User: Here are a target, a DUF4224 domain-containing protein from Gammaproteobacteria, and an 83-residue minibinder. How does the starting design sit on it?

Target: MLSTFLTREELVQLTGAKIRTSQLKQLALQGFDFVIGRDGHPRVLRSAVEQRLGITKSRKVDKEPILFDNVGGNENG

Starting design: SLYYEEKDENGRLYRFLRESKKGNEYLIMAILMRKPNDPNDPGNWLIMIFREEGDYYVLKRTYRVPATYLSEGDLPKITVIDQ

Backbone model:
């Protein structure tokens, strides 16, 4: 049975981590594409892993910056 | 804005901030990146902004901000400017 997203065990194997925040860190630092579910857990598409580990890597950084809203424009709120 | 904190196995602080802007839901994740056991390294924040698209939050922006510029107490003030 193949799901759209990696299973919990597959995600542990991919990231080397069992803890959600460690998984998020590893996915972010290694540049894997992932989404975050409403429960806060990372979800990695099986196809994204297959594509990354196959022949083609389609990784590009976003070009359109979001202006960093400097601490709400007021230091104490 | 709704947010919560979690730590990983190494005690790093992760913050999740939810924000609604112009009908969009955003999740802001901040990770403190600093050398372990180095009190002189203030570190850098890795800030990732996700937008809700369907049932998932999709990464839209990543920023790196020196921790000397943005303290832990400033994280709840981060807001999304959607263009």
């Amino acid at each position: 049975m193949l799901s759209t997203f990696l299973t919990r065990e597959e995600l542990v194997q991919l990231t080397g981590a069992k803890i959600r925040t460690s998984q998020l860190k590893q996915l972010a630092l290694q540049g894997f594409d992932f989404v975050i579910g409403r429960d806060g857990h990372p979800r990695v598409l099986r196809s994204a892993v297959e594509q990354r580990l196959g022949i083609t890597k389609s990784r590009k950084v976003d070009k359109e910056p979001i202006l960093f809203d400097n601490v709400g424009g007021n230091e104490n709120g | 804005s709704l947010y919560y904190e979690e730590k990983d196995e190494n005690g790093r602080l992760y913050r999740f901030l939810r924000e609604s802007k112009k009908g969009n839901e955003y999740l802001i994740m901040a990770i403190l990146m600093r050398k372990p056991n180095d009190p002189n390294d203030p570190g850098n924040w890795l800030i990732m902004i996700f937008r809700e698209e369907g049932d998932y939050y999709v990464l839209k922006r990543t920023y790196r901000v020196p921790a000397t510029y943005l303290s832990e107490g400033d994280l709840p003030k981060i807001t999304v400017i959607d263009q």

Expert: Every structure and binding outcome here is predicted, and none is measured. The binder's fifth strand pairs with a target strand through a backbone hydrogen bond from Y57 to target I36. Nearby, binder L27, F50, Y56 and V58 cover the stretch around target F34 to G37. Binder Y14, F16, M29, M33 and M48 rest against the target helix spanning T21 to L29, and binder D8 forms a salt bridge with target K25.

User: Suppose the binder gets R to G at position 15, a second-strand residue with no steady target contact. What happens to binding?

Expert: It likely improves greatly, and this candidate becomes the running best. G15 makes no contact either, but the pose shifts. Binder Y4, D8 and L13 gain contacts with target R20, S22 and T21, F16 leaves target L24, and binder R12 no longer sits near the like-charged target K25. The benefit is probably indirect.

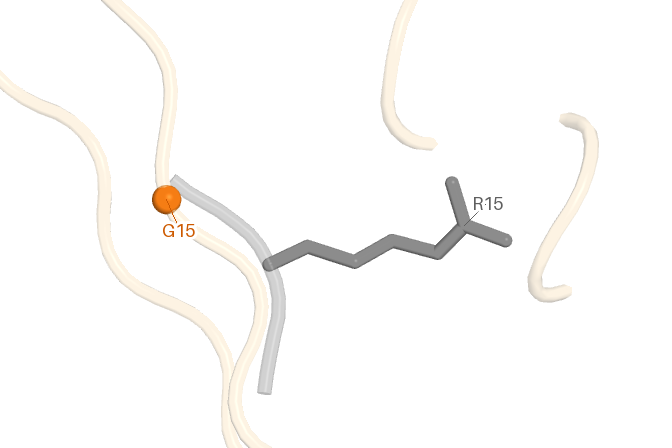
R to G at position 15, with the old binder laid onto the new pose and no target residue near enough to draw; close-ups show old side chains gray, new ones orange and target residues blue. The close-ups each come from a single predicted structure, whose polar contacts are dashed; the text follows the consensus of the predictions, so the two can differ.

User: Binder M29 packs against target L24 and I36, while Y57 both touches I36 and bonds to its backbone. Do M to E at position 29 and Y to D at position 57 reduce affinity?

Expert: Yes, predicted affinity drops sharply. D57 keeps the backbone bond and E29 forms a salt bridge with target R20, but the pose shifts and binder E6 loses its own bridge to R20. Lost hydrophobic packing may contribute.

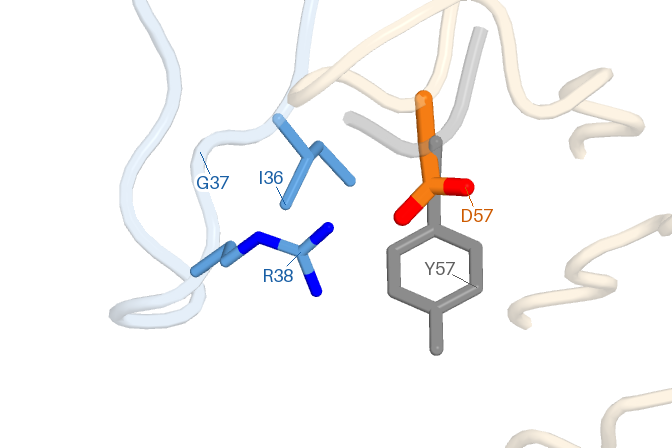
Y to D at position 57, beside target I36, G37 and R38.

User: How does engagement change with those two replacements plus N to D at position 10, in a binder loop that grazes target K25?

Expert: Modelled engagement is about level with the running best, which stays. D10 brushes target S22, E29 again pairs with target R20, and in the shifted pose binder M48 gains target L24. That might offset lost packing, though the contacts do not clearly explain the difference from the pair alone.

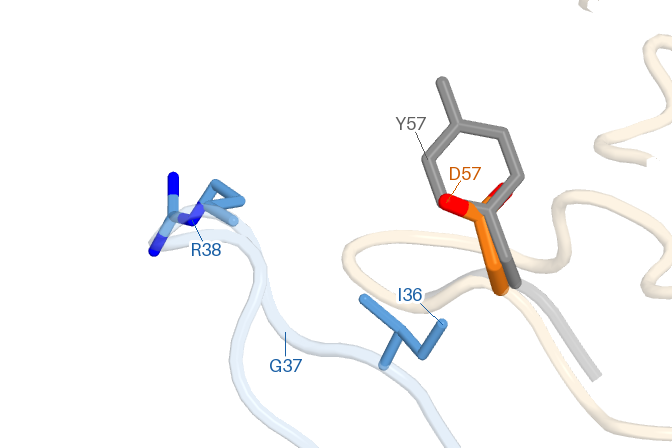
Y to D at position 57, with target I36, G37 and R38.

User: Take Y to D at position 57, opposite target I36, with R to K at position 64, which lightly touches target A28 and L29. Does affinity fall?

Expert: Yes, the prediction is far worse. No reliable pose emerges, so there are no contacts to assign blame to either replacement.

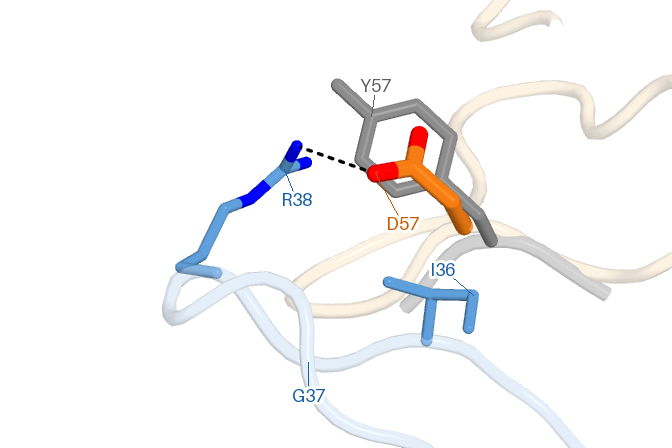
Y to D at position 57, near target I36, G37 and R38.

User: Suppose M to E at position 29 comes alone, replacing the side chain against target L24 and I36. What happens?

Expert: Binding probably weakens. The binder takes a different pose, in which E29 has no steady partner. Here it seems to give up hydrophobic packing without a salt bridge in return.

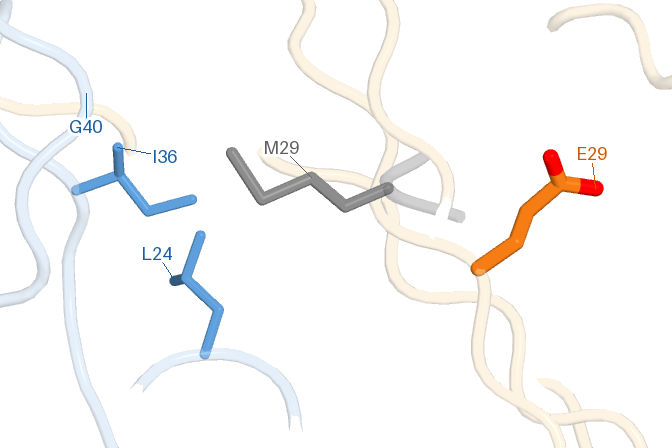
M to E at position 29, with target L24, I36 and G40.

User: Binder V58 rests on target V35. Does V to W at position 58 reduce affinity?

Expert: No, predicted affinity seems steady, and the running best stays. W58 keeps target V35 and also reaches L45, suggesting room for a large ring but little reward for it.

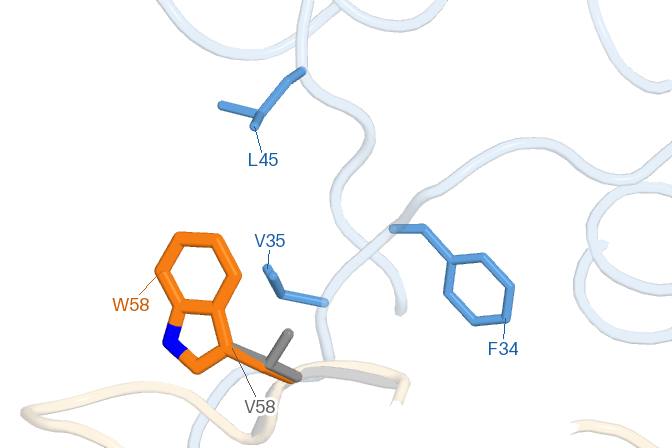
V to W at position 58, with target F34, V35 and L45.

User: Binder Y4 hydrogen-bonds to target R20, Y56 packs against target F5, V35 and G37, and I78 against target F68. How do Y to E at position 4, Y to I at position 56 and I to Y at position 78 change engagement?

Expert: They weaken it in the prediction. The pose shifts, E4 and Y78 have no steady contacts, and I56 keeps only target V35. Isoleucine probably cannot cover what the ring did, but all three positions lose contacts.

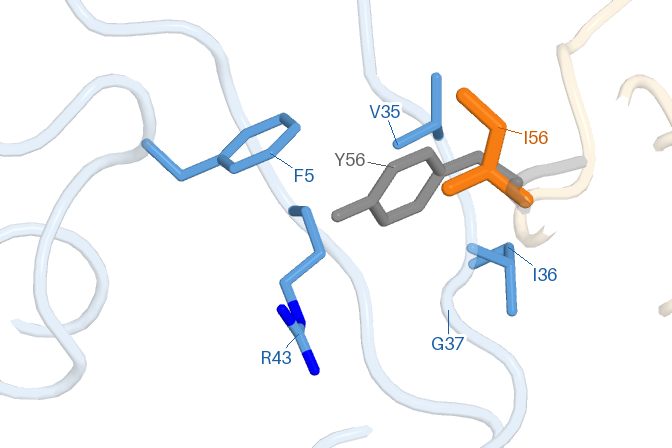
Y to I at position 56, with target F5, V35, I36, G37 and R43.

User: Binder N10 grazes target K25, and M29 covers target L24 and I36. Do N to D at position 10 and M to E at position 29 lower affinity?

Expert: Yes, they are predicted to reduce it. The pose is different and neither acid finds a steady partner, much as with E29 alone.

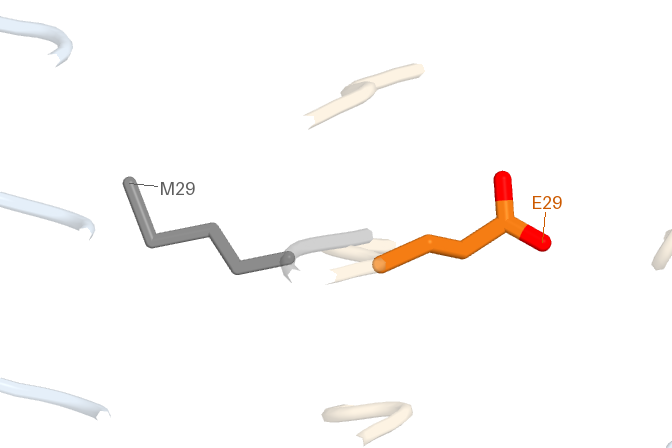
M to E at position 29, with the old binder laid onto the new pose and no target residue near enough to draw.

User: Binder F50 covers target F34 and I36, G54 makes a backbone hydrogen bond to target R38, and R64 brushes target A28 and L29. Suppose we make F to V at position 50, G to N at position 54 and R to V at position 64. What follows?

Expert: Binding probably weakens greatly, and no dependable pose remains. Shrinking the ring or restricting the glycine loop could be responsible, but neither is tested alone.

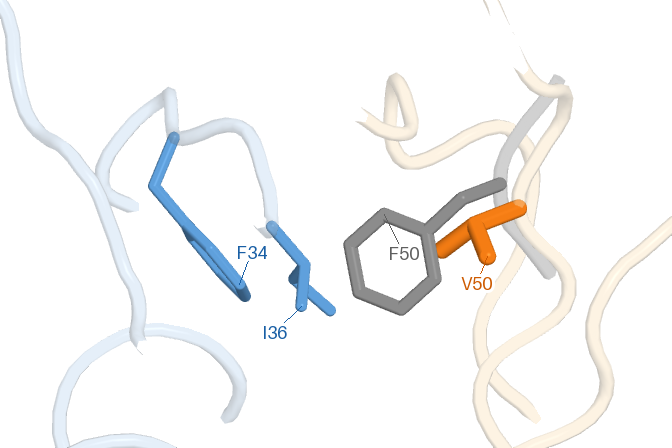
F to V at position 50, with target F34 and I36.

User: Binder D8 touches target I19 and T21 and hydrogen-bonds to S22. Does D to T at position 8 reduce affinity, alongside Y to D at position 57, opposite target I36, and R to L at position 64, by target A28 and L29?

Expert: No, predicted affinity rises, and all three enter the running best. T8 packs against target I19, D57 keeps the backbone bond, and L64 skims target L29 and D62. As the pose shifts, binder N10 bonds to target S22, while binder L46 and M48 gain target L29 and L24. Better helix coverage may explain the gain, though no single replacement can be credited.

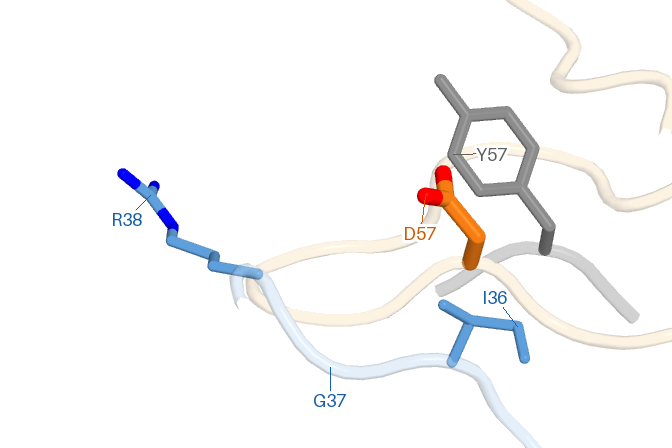
Y to D at position 57, alongside target I36, G37 and R38.

User: Binder M29 now touches only target I36, and T62 shares a backbone hydrogen bond with target D62. How do M to E at position 29 and T to V at position 62 change engagement?

Expert: They strengthen modelled engagement, and both are carried forward. E29 forms a salt bridge with target R20, and V62 packs against target A28 and V61. With binder M48 now covering target L24, the methionine at 29 may be easier to spare, or the valine may supply the gain.

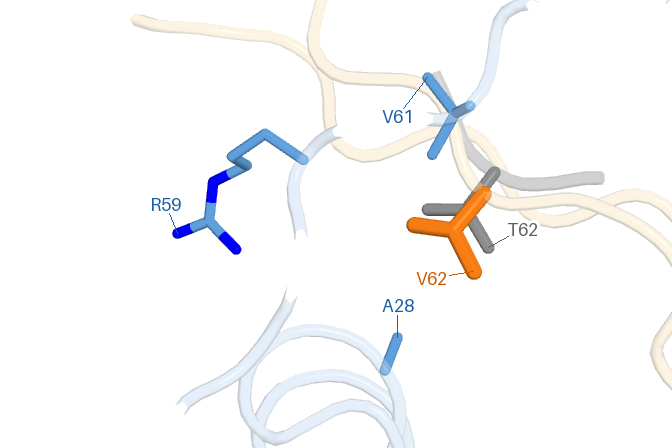
T to V at position 62, with target A28, R59 and V61.

User: Besides E29's bridge to target R20, binder L59 touches target F34 and bonds to its backbone, and Y63 lies against target I66. Do E to D at position 29, L to N at position 59 and Y to F at position 63 lower affinity?

Expert: Yes, the computed loss is large, with no trustworthy pose. A shorter acid may miss target R20, and asparagine suits target F34 poorly, but their effects cannot be separated.

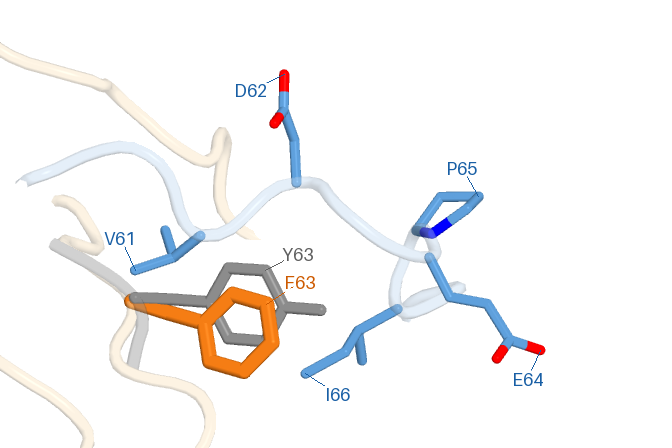
Y to F at position 63, with the variant laid onto the earlier design's pose beside target V61, D62, E64, P65 and I66.

User: Suppose the binder gets V to I at position 62, where it meets target A28 and V61. What happens?

Expert: Binding probably weakens greatly. I62 touches the same two residues, so the contacts do not explain it. The space may be too tight for an extra carbon.

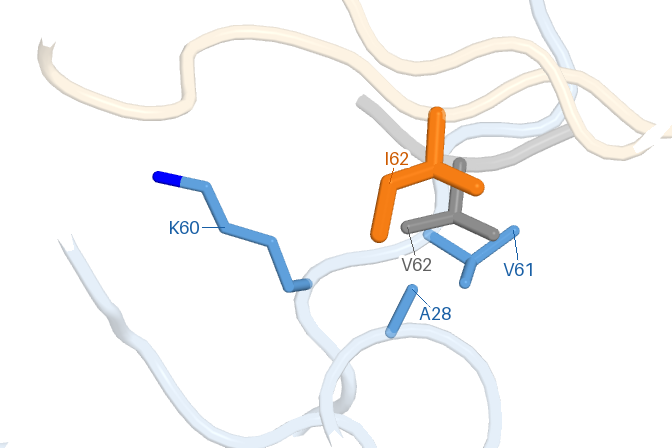
V to I at position 62, with target A28, K60 and V61.

User: Binder N44, in the fourth strand, has no steady target contact. Does N to T at position 44 reduce affinity?

Expert: No, predicted affinity increases, making this candidate the running best. T44 also stays clear of the target. Binder N10 regains a bond to target S22 that was lost when E29 and V62 arrived, while binder Y4 and E6 lose hydrogen bonds. Threonine favors strands, so it may steady the sheet.

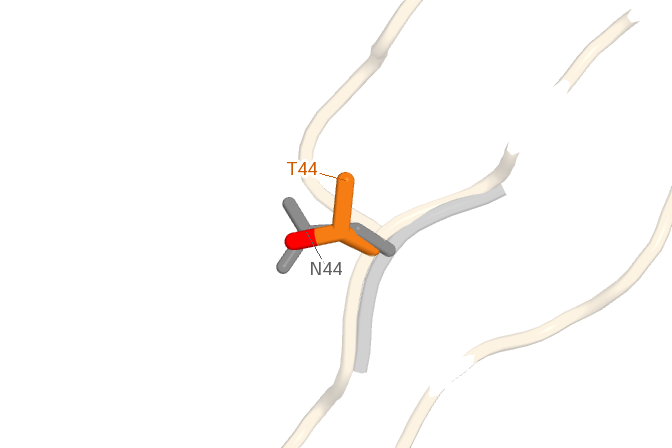
N to T at position 44, with no target residue near enough to draw.

User: How does N to D at position 10 change engagement, given that bond to target S22?

Expert: It leaves predicted engagement about unchanged, and N10 stays. D10 has no steady contact, so the bond appears dispensable.

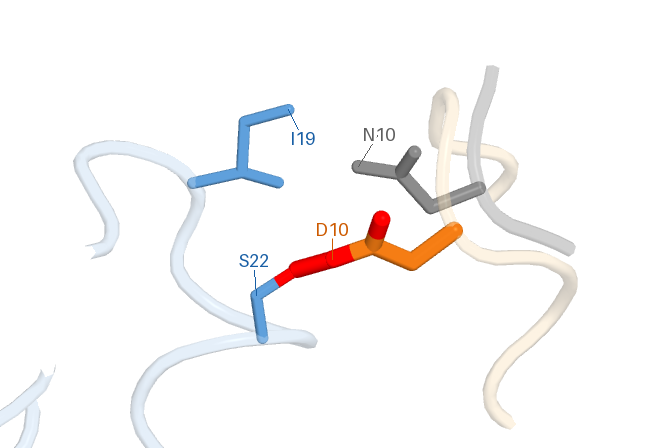
N to D at position 10, with target I19 and S22.

User: Take that replacement opposite target S22 again, with K to D at position 35, a binder loop residue without steady contact. Does affinity fall?

Expert: Yes, it falls in the prediction. D10 forms a salt bridge with target K25 and D35 remains unpartnered, but the pose shifts and binder I31 leaves target T21. The bridge may not repay that disturbance.

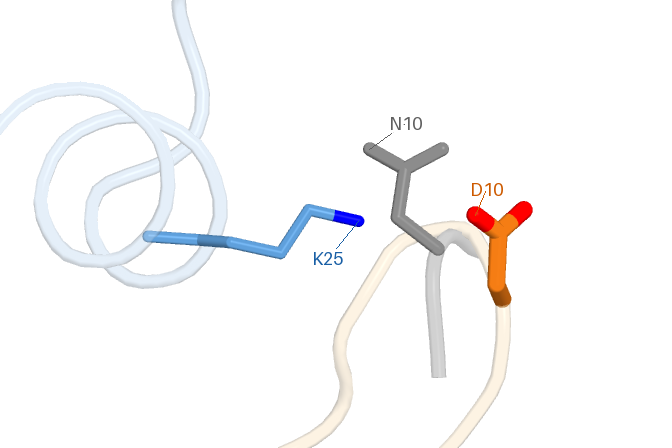
N to D at position 10, with the old binder laid onto the new pose beside target K25.

User: Binder T8 touches target T21, R18 touches target G77, and E52 has no steady partner. Suppose we make T to D at position 8, R to V at position 18 and E to K at position 52. What happens?

Expert: Predicted binding hardly changes, and none is kept. D8 packs against target I19 and hydrogen-bonds to T21, V18 loses contact, and K52 sits near the like-charged target R38. Gains and losses may cancel.

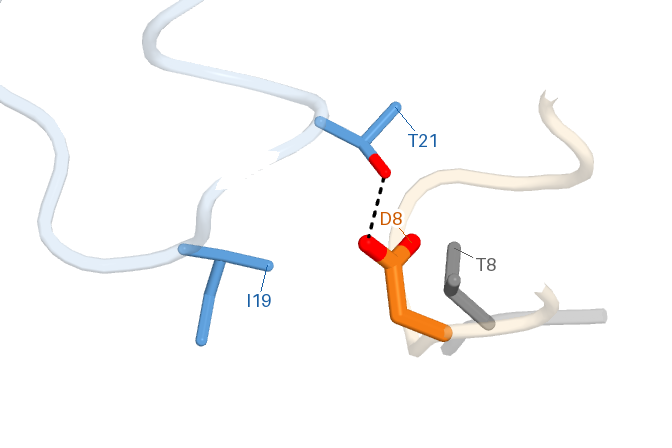
T to D at position 8, with target I19 and T21.

User: Does K to D at position 35 alone, still away from the target, reduce affinity?

Expert: No, predicted affinity seems steady, and the running best stays. D35 makes no steady contact. Since D10 alone is also neutral, their joint cost seems to arise from the combination.

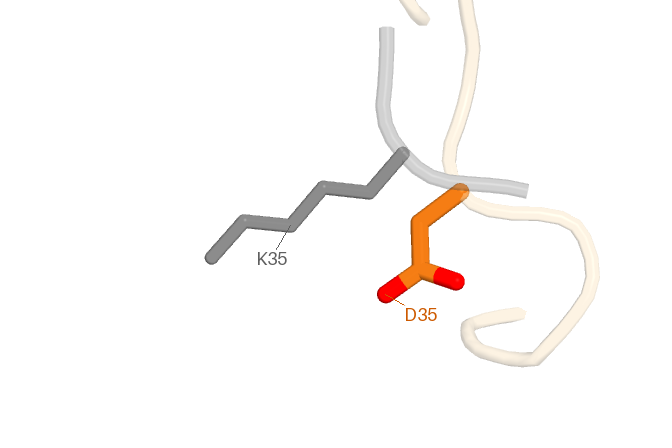
K to D at position 35, with no target residue near enough to draw.

User: Which design is best overall?

Expert: The candidate that introduces T44, which also carries T8, G15, E29, D57, V62 and L64. It is predicted to bind far better than the start, with a confidently modelled interface.

Final design: SLYYEEKTENGRLYGFLRESKKGNEYLIEAILMRKPNDPNDPGTWLIMIFREEGDYDVLKRVYLVPATYLSEGDLPKITVIDQ

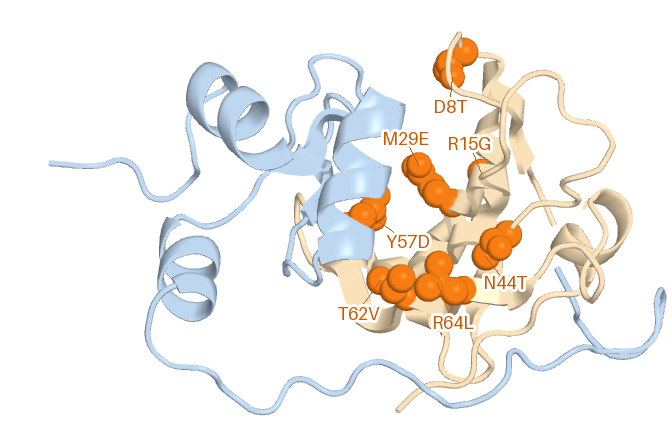
The whole final complex, with the target pale blue, the binder pale orange and side chains that differ from the start as orange spheres.

User: What does this target want from a binder?

Expert: The predictions favor strand pairing flanked by hydrophobic packing. Binder positions 57 and 59 bond to the backbone of target I36 and F34, and 57 can do so as tyrosine or aspartate. The best design keeps aromatic F50 and Y56 and hydrophobic V58 and L59 around that strand. Binder I31, M33, L46, M48 and a compact V62 cover the target helix, while Y63, L70, I78 and I81 pack against target I66 to F68. Glutamate at binder position 29 suits target R20 only in some settings. Away from the interface, the predictions favor binder G15 and T44.

They argue against isoleucine at binder position 62, against combinations that shrink F50 or Y56 or make L59 polar, and against adding acids on the assumption that a salt bridge will repay lost packing.